User: The target is the carrier domain-containing protein from Pseudonocardiaceae, and the binder is an antibody Fv with a heavy chain (HC) and a light chain (LC), each numbered sequentially from its first residue.
Target sequence: MAAPTRDEVFAVLKEQVLAVAPDLDPVAVVPGASMAELGVDSLDRVDVVVAAVEALGVDAPLHGLGRAANLGELTELLRAGVAP
Starting HC and LC sequences: VH: DVQLQESGPSLVKPSQTLSLTCSVTGDVRLVFLLSWIRKFPGNRLEYMGYVNYEDETKYNPSLKSRISITRDTSKNQYYLDLNSVTTEDTATYYCANGALEYWGQGTLVTVSA VL: DIVLTQSPATLSVTPGNSVSLSCRASQSVGTKLHWYQQKSHESPRLLIKAASTLQSGIPSRFSGSGSGTDFTLSINSVETEDFGMYFCQQRGGFPLTFGGGTKLEIK
All structures and binding effects discussed here come from computation; none has been measured at the bench. First mutant: what does arginine in place of LC Leu96 do?

Advisor: Predicted binding is weaker, so the parent sequence stays as it is. LC Leu96 is in CDR-L3, where it rests against target Leu43. With arginine, the model finds no dependable placement for the side chain. A likely reason is that a charged group is a poor partner for a greasy leucine.

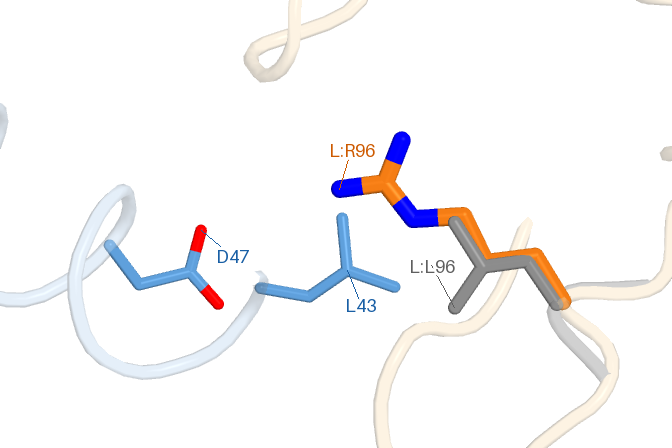
Arginine in place of LC Leu96, laid onto the parent's pose, near target Leu43 and Asp47; the old side chain is gray, the new one orange and the target blue. Dashes in these pictures mark polar contacts in a single prediction; the description keeps to bonds found in a majority of the models.

User: What about asparagine in place of LC Leu96, which is polar but uncharged?

Advisor: This mutation is also predicted to impair binding, and it is not kept. The parent's leucine contact with target Leu43 is not replaced by any reliable contact from asparagine. Removing the charge is therefore not enough; polarity itself probably suits this spot badly.

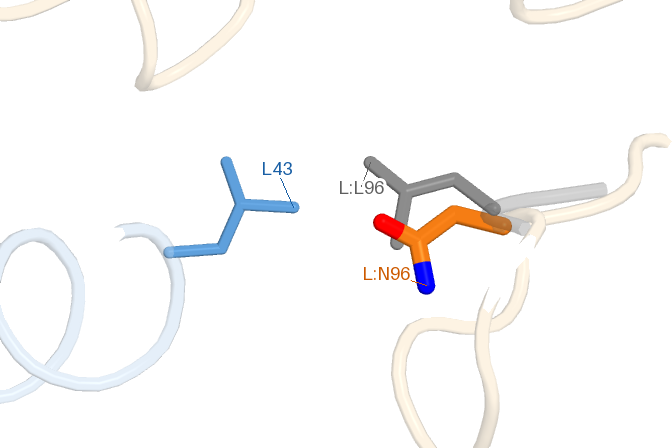
Asparagine in place of LC Leu96, laid onto the parent's pose, near target Leu43.

User: Next is a double mutant: arginine in place of HC Lys58 and aspartate in place of HC Gly98. How does the pair fare?

Advisor: The pair is computed to be unfavorable, and the parent sequence is retained. In the parent, Lys58 in CDR-H2 only grazes target Asp41, while Gly98 in CDR-H3 lightly touches target Leu43 and Val46. Neither new side chain is placed with confidence. Because the mutations arrive together, the loss can't be assigned to either one, and the contacts don't explain it.

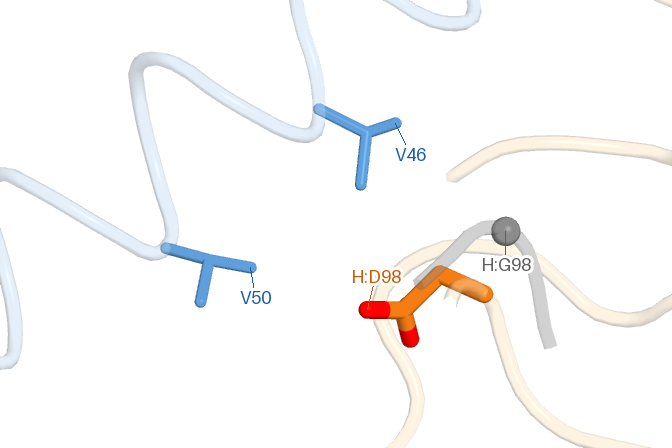
Aspartate in place of HC Gly98, near target Val46 and Val50.

User: What does glutamate in place of LC Lys32 do?

Advisor: Predicted binding is reduced, so lysine stays. LC Lys32, in CDR-L1, forms a salt bridge with target Asp44. Glutamate reverses the charge, and the model gives it no trustworthy position. The simplest inference is that an attraction becomes a repulsion between two acidic groups.

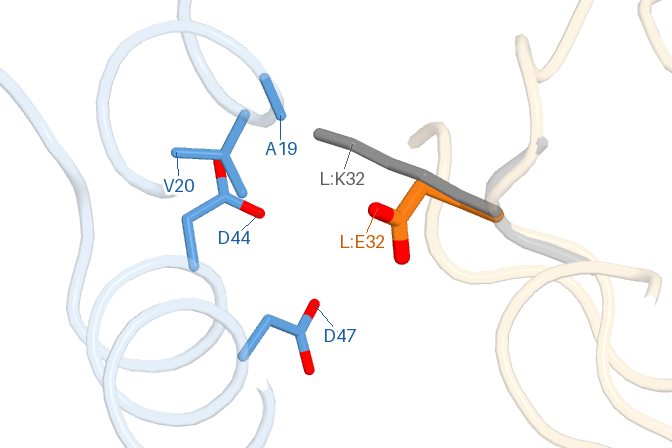
Glutamate in place of LC Lys32, laid onto the parent's pose, near target Ala19, Val20, Asp44 and Asp47.

User: Back at LC Leu96, what if alanine takes its place, keeping the site nonpolar?

Advisor: Predicted binding is weaker here too, and the mutation is dropped. Alanine is nonpolar but small, and no secure contact with target Leu43 is modelled. Alongside the arginine and asparagine mutants, this suggests the site needs both hydrophobic character and enough bulk to reach that leucine.

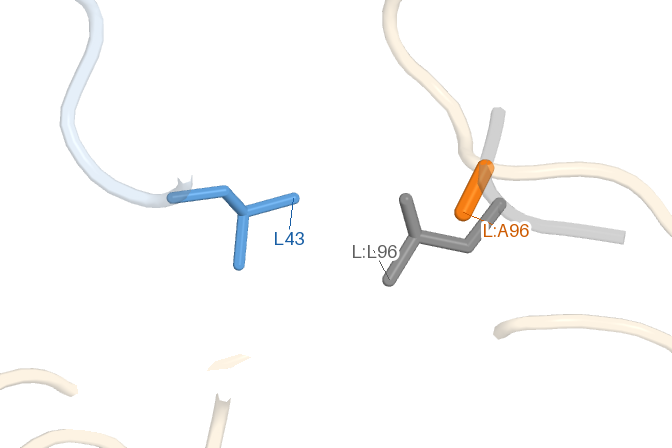
Alanine in place of LC Leu96, near target Leu43.

User: Consider phenylalanine in place of HC Leu33. Both are hydrophobic, so does the swap matter?

Advisor: It does: the mutation is predicted to impair binding, and the parent sequence keeps leucine. HC Leu33, in CDR-H1, nestles against target Ser42, Leu43 and Val46. The phenylalanine is not confidently positioned there. Since hydrophobicity is preserved, the larger, flat ring may simply fit this site less well.

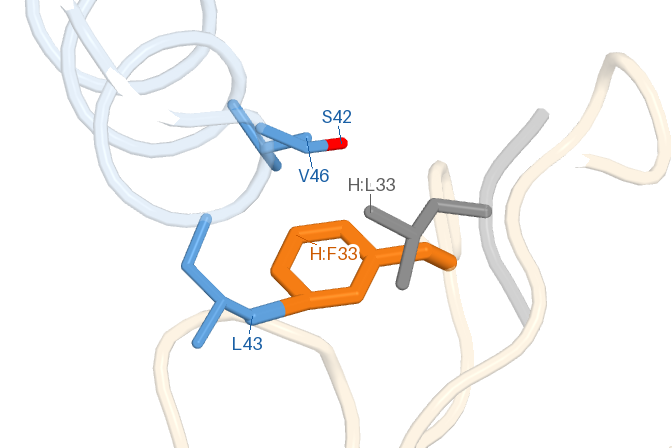
Phenylalanine in place of HC Leu33, near target Ser42, Leu43 and Val46.

User: And threonine in place of HC Tyr50?

Advisor: The threonine mutant is computed to be unfavorable and goes no further. HC Tyr50, in CDR-H2, lies against target Ser42 and Leu43. Threonine is much smaller and has no ring, and its own placement is uncertain. The contacts alone don't show which of those differences matters.

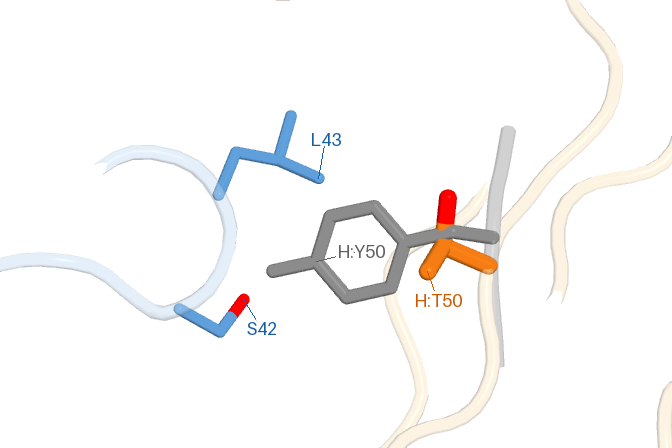
Threonine in place of HC Tyr50, near target Ser42 and Leu43.

User: Now threonine in place of HC Arg29. What happens?

Advisor: Predicted binding is improved, and this mutant becomes the new parent sequence. In CDR-H1, Arg29 hydrogen-bonds to target His63 and lies against it. Threonine gives up the hydrogen bond but keeps the packing, while HC Tyr50 gains a hydrogen bond to target Asp41. A smaller, uncharged side chain may sit more easily beside His63, though the contacts don't prove that this drives the gain.

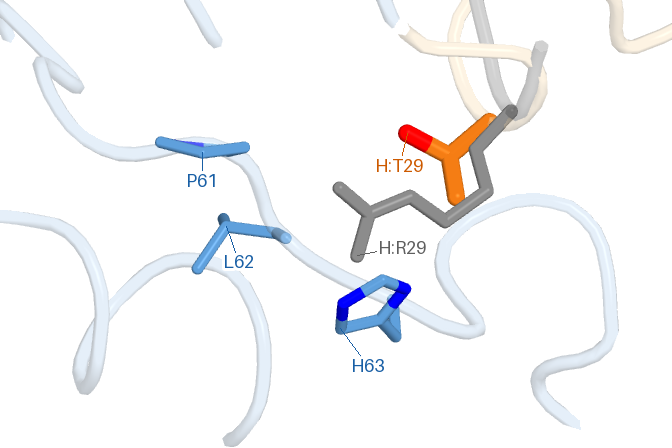
Threonine in place of HC Arg29, near target Pro61, Leu62 and His63.

User: With Thr29 in place, what does asparagine do in place of HC Tyr50?

Advisor: Predicted binding is essentially unchanged, so tyrosine is kept. The parent's Tyr50 packs on target Ser42 and Leu43 and hydrogen-bonds to Asp41; asparagine makes only slight contact with the first two. Two other interactions disappear: the HC Asn52 hydrogen bond to target Ser42 and the LC Lys32 salt bridge with target Asp44. HC Lys58 now leans on target Asp41, which may offset part of the loss. Evidently an aromatic ring is not strictly required at position 50.

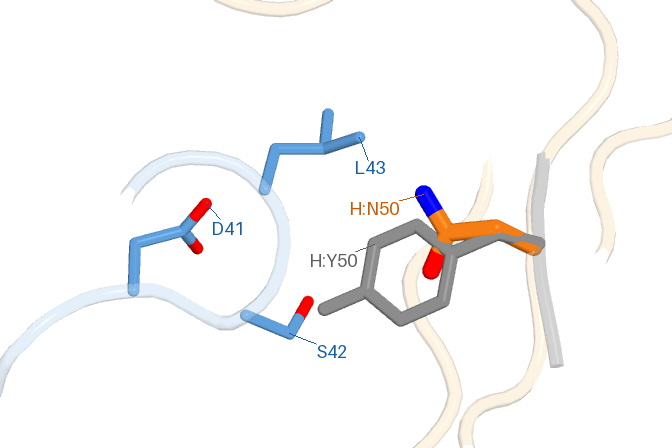
Asparagine in place of HC Tyr50, near target Asp41, Ser42 and Leu43.

User: What about arginine in place of HC Leu30?

Advisor: This mutation is predicted to improve binding and is carried forward. In the parent, Leu30 of CDR-H1 has no lasting target contact. Arg30 hydrogen-bonds to the backbone of target Val58 and Ala60 and packs on Leu62. HC Phe32 also shifts, gaining contact with target Val50 and Leu62, although HC Tyr50 loses its hydrogen bond to Asp41. A plausible reason for the gain is that a long, polar side chain can reach backbone groups that leucine cannot hydrogen-bond.

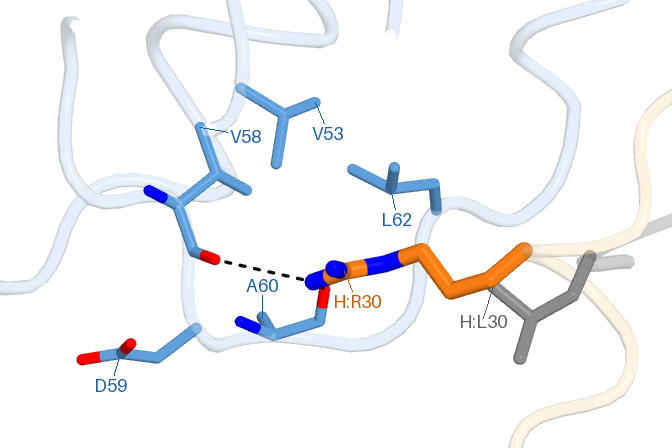
Arginine in place of HC Leu30, near target Val53, Val58, Asp59, Ala60 and Leu62.

User: Does lysine work in place of HC Tyr50?

Advisor: Predicted binding is much weaker, and the parent sequence stands. Tyr50 packs on target Ser42 and Leu43, whereas the model cannot place lysine reliably. A charged, flexible chain is probably a poor substitute beside Leu43, even with acidic Asp41 nearby.

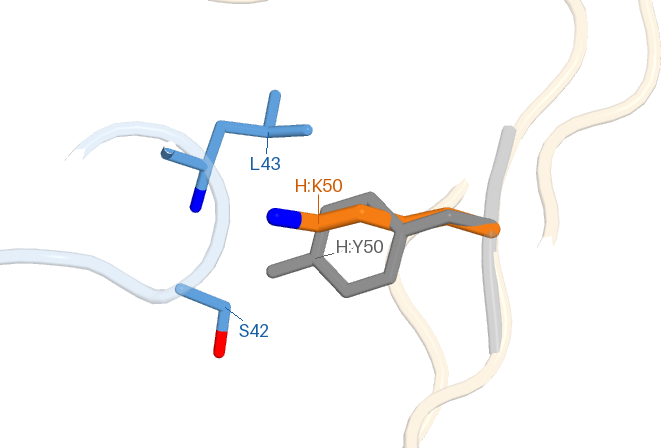
Lysine in place of HC Tyr50, laid onto the parent's pose, near target Ser42 and Leu43.

User: Aspartate in place of HC Gly98 appeared earlier in a pair. What does it do alone, in the current parent?

Advisor: Here it is computed to be favorable, and it is retained. Asp98 packs on target Val50, where glycine had only touched Leu43 and Val46. HC Tyr50 gains hydrogen bonds to target Ser42 and the backbone of Leu43, and HC Asn52 gains one to the backbone of Ser42. In exchange, HC Thr29 loses its contacts with target Leu62 and His63. An acidic group beside a valine is not an obvious match, so the benefit may come from the rearranged neighbors. The earlier pair was tested with a different CDR-H1, so the two results need not conflict.

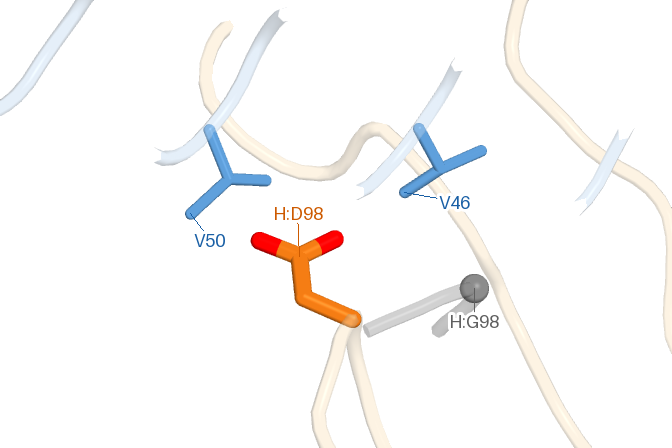
Aspartate in place of HC Gly98, near target Val46 and Val50.

User: Phenylalanine in place of HC Tyr50 removes only the hydroxyl. Is that group important?

Advisor: Predicted binding is about the same, and the parent sequence keeps tyrosine. Phenylalanine cannot make Tyr50's hydrogen bonds to target Ser42 and the Leu43 backbone, but it still packs on both residues. HC Thr29 meanwhile regains its contacts with target Leu62, which may help compensate.

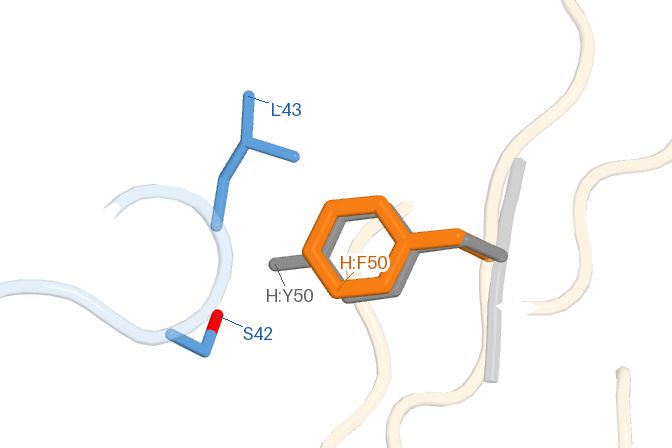
Phenylalanine in place of HC Tyr50, near target Ser42 and Leu43.

User: How does methionine fare in place of HC Tyr53?

Advisor: Predicted binding is reduced, so this mutation is set aside. Tyr53, in CDR-H2, covers target Val46, Val49, Leu65 and Gly66; methionine keeps only the last two. Hydrogen bonds from HC Tyr50 and Asn52 to the target backbone also vanish, despite new contacts with Leu62 from HC Thr29 and Arg30. The broad aromatic ring probably covers this hydrophobic patch better.

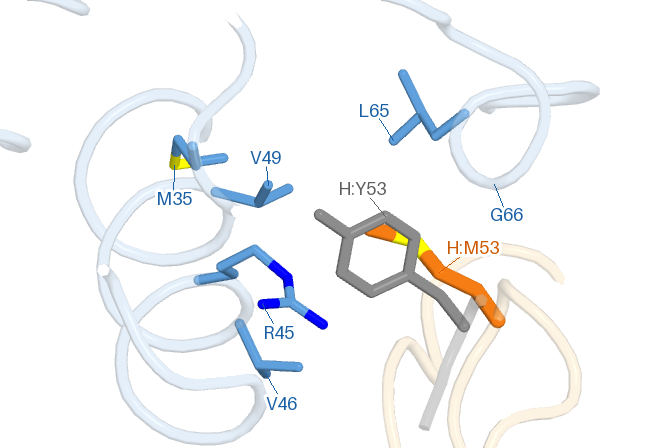
Methionine in place of HC Tyr53, near target Met35, Arg45, Val46, Val49, Leu65 and Gly66.

User: Another double mutant: arginine in place of HC Lys58 and serine in place of HC Leu100. What is the result?

Advisor: Predicted binding is stronger, and both mutations enter the parent sequence. Lys58 had no stable contact in this parent, while Arg58 forms a salt bridge with target Asp41, a sensible pairing of opposite charges. Position 100, in CDR-H3, has no steady target contact before or after. HC Thr29 regains contact with target Leu62 and His63, though LC Lys49 loses its salt bridge with target Glu54. The salt bridge is suggestive, but the pair does not reveal how much each mutation contributes.

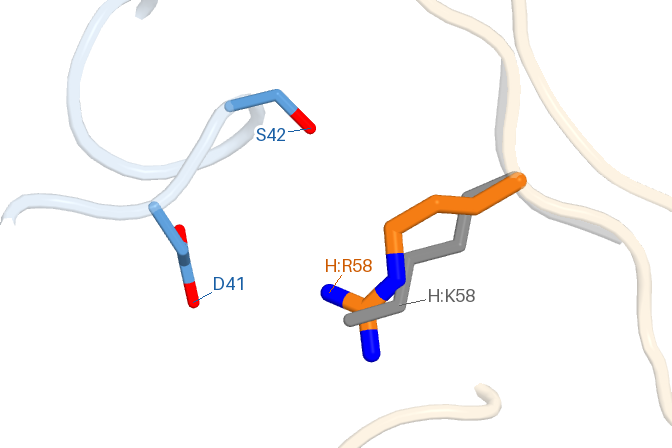
Arginine in place of HC Lys58, near target Asp41 and Ser42.

User: And arginine in place of both HC Tyr50 and HC Tyr53?

Advisor: Predicted binding is far weaker, and neither mutation is kept. The parent's tyrosines supply hydrogen bonds to target Ser42 and the Leu43 backbone, plus packing across Leu43, Val46, Val49, Leu65 and Gly66. Neither arginine is placed with confidence. Two positive charges probably suit this largely hydrophobic surface poorly, but the separate contributions remain unknown.

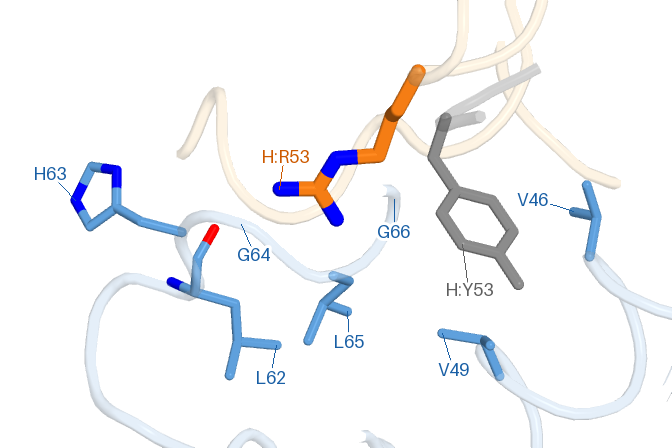
Arginine in place of HC Tyr53, laid onto the parent's pose, near target Val46, Val49, Leu62, His63, Gly64, Leu65 and Gly66.

User: Which sequence comes out best overall?

Advisor: It is the parent sequence that already stood before that double arginine mutant. It carries HC Thr29, Arg30, Arg58, Asp98 and Ser100, and its predicted binding is far stronger than that of the starting design.
Best HC and LC sequences: VH: DVQLQESGPSLVKPSQTLSLTCSVTGDVTRVFLLSWIRKFPGNRLEYMGYVNYEDETRYNPSLKSRISITRDTSKNQYYLDLNSVTTEDTATYYCANDASEYWGQGTLVTVSA VL: DIVLTQSPATLSVTPGNSVSLSCRASQSVGTKLHWYQQKSHESPRLLIKAASTLQSGIPSRFSGSGSGTDFTLSINSVETEDFGMYFCQQRGGFPLTFGGGTKLEIK

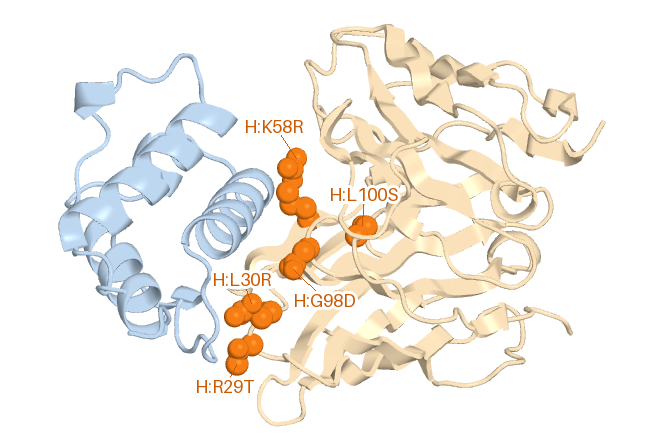
The whole final complex, with the target pale blue, the binder pale orange and the side chains that differ from the start shown as orange spheres.

User: So what does this target want from a binder?

Advisor: The predictions favor hydrophobic side chains of the right shape against the target's Leu43, Val46 and Leu65 region. LC Leu96 should stay large and nonpolar: arginine, asparagine and alanine all weaken predicted binding. HC Leu33 is preferred over phenylalanine, and HC Tyr53 over methionine. HC Phe32 also packs on several hydrophobic target residues in the final model, but no replacement is tested.

HC position 50 is more forgiving. Tyrosine, phenylalanine and asparagine are predicted to perform similarly, whereas threonine is worse and lysine much worse. Arginine there appears only in the poor double mutant, so positive charge is best avoided.

Charge helps where it has a partner. LC Lys32 suits target Asp44, and glutamate does not. HC Arg58 can pair with target Asp41, though its benefit is never isolated. At the target's 58 to 63 loop, HC Arg30 and the smaller Thr29 are both favored. HC Asp98 helps once those two are present, but its earlier failure alongside Arg58 advises against assuming it works in every background.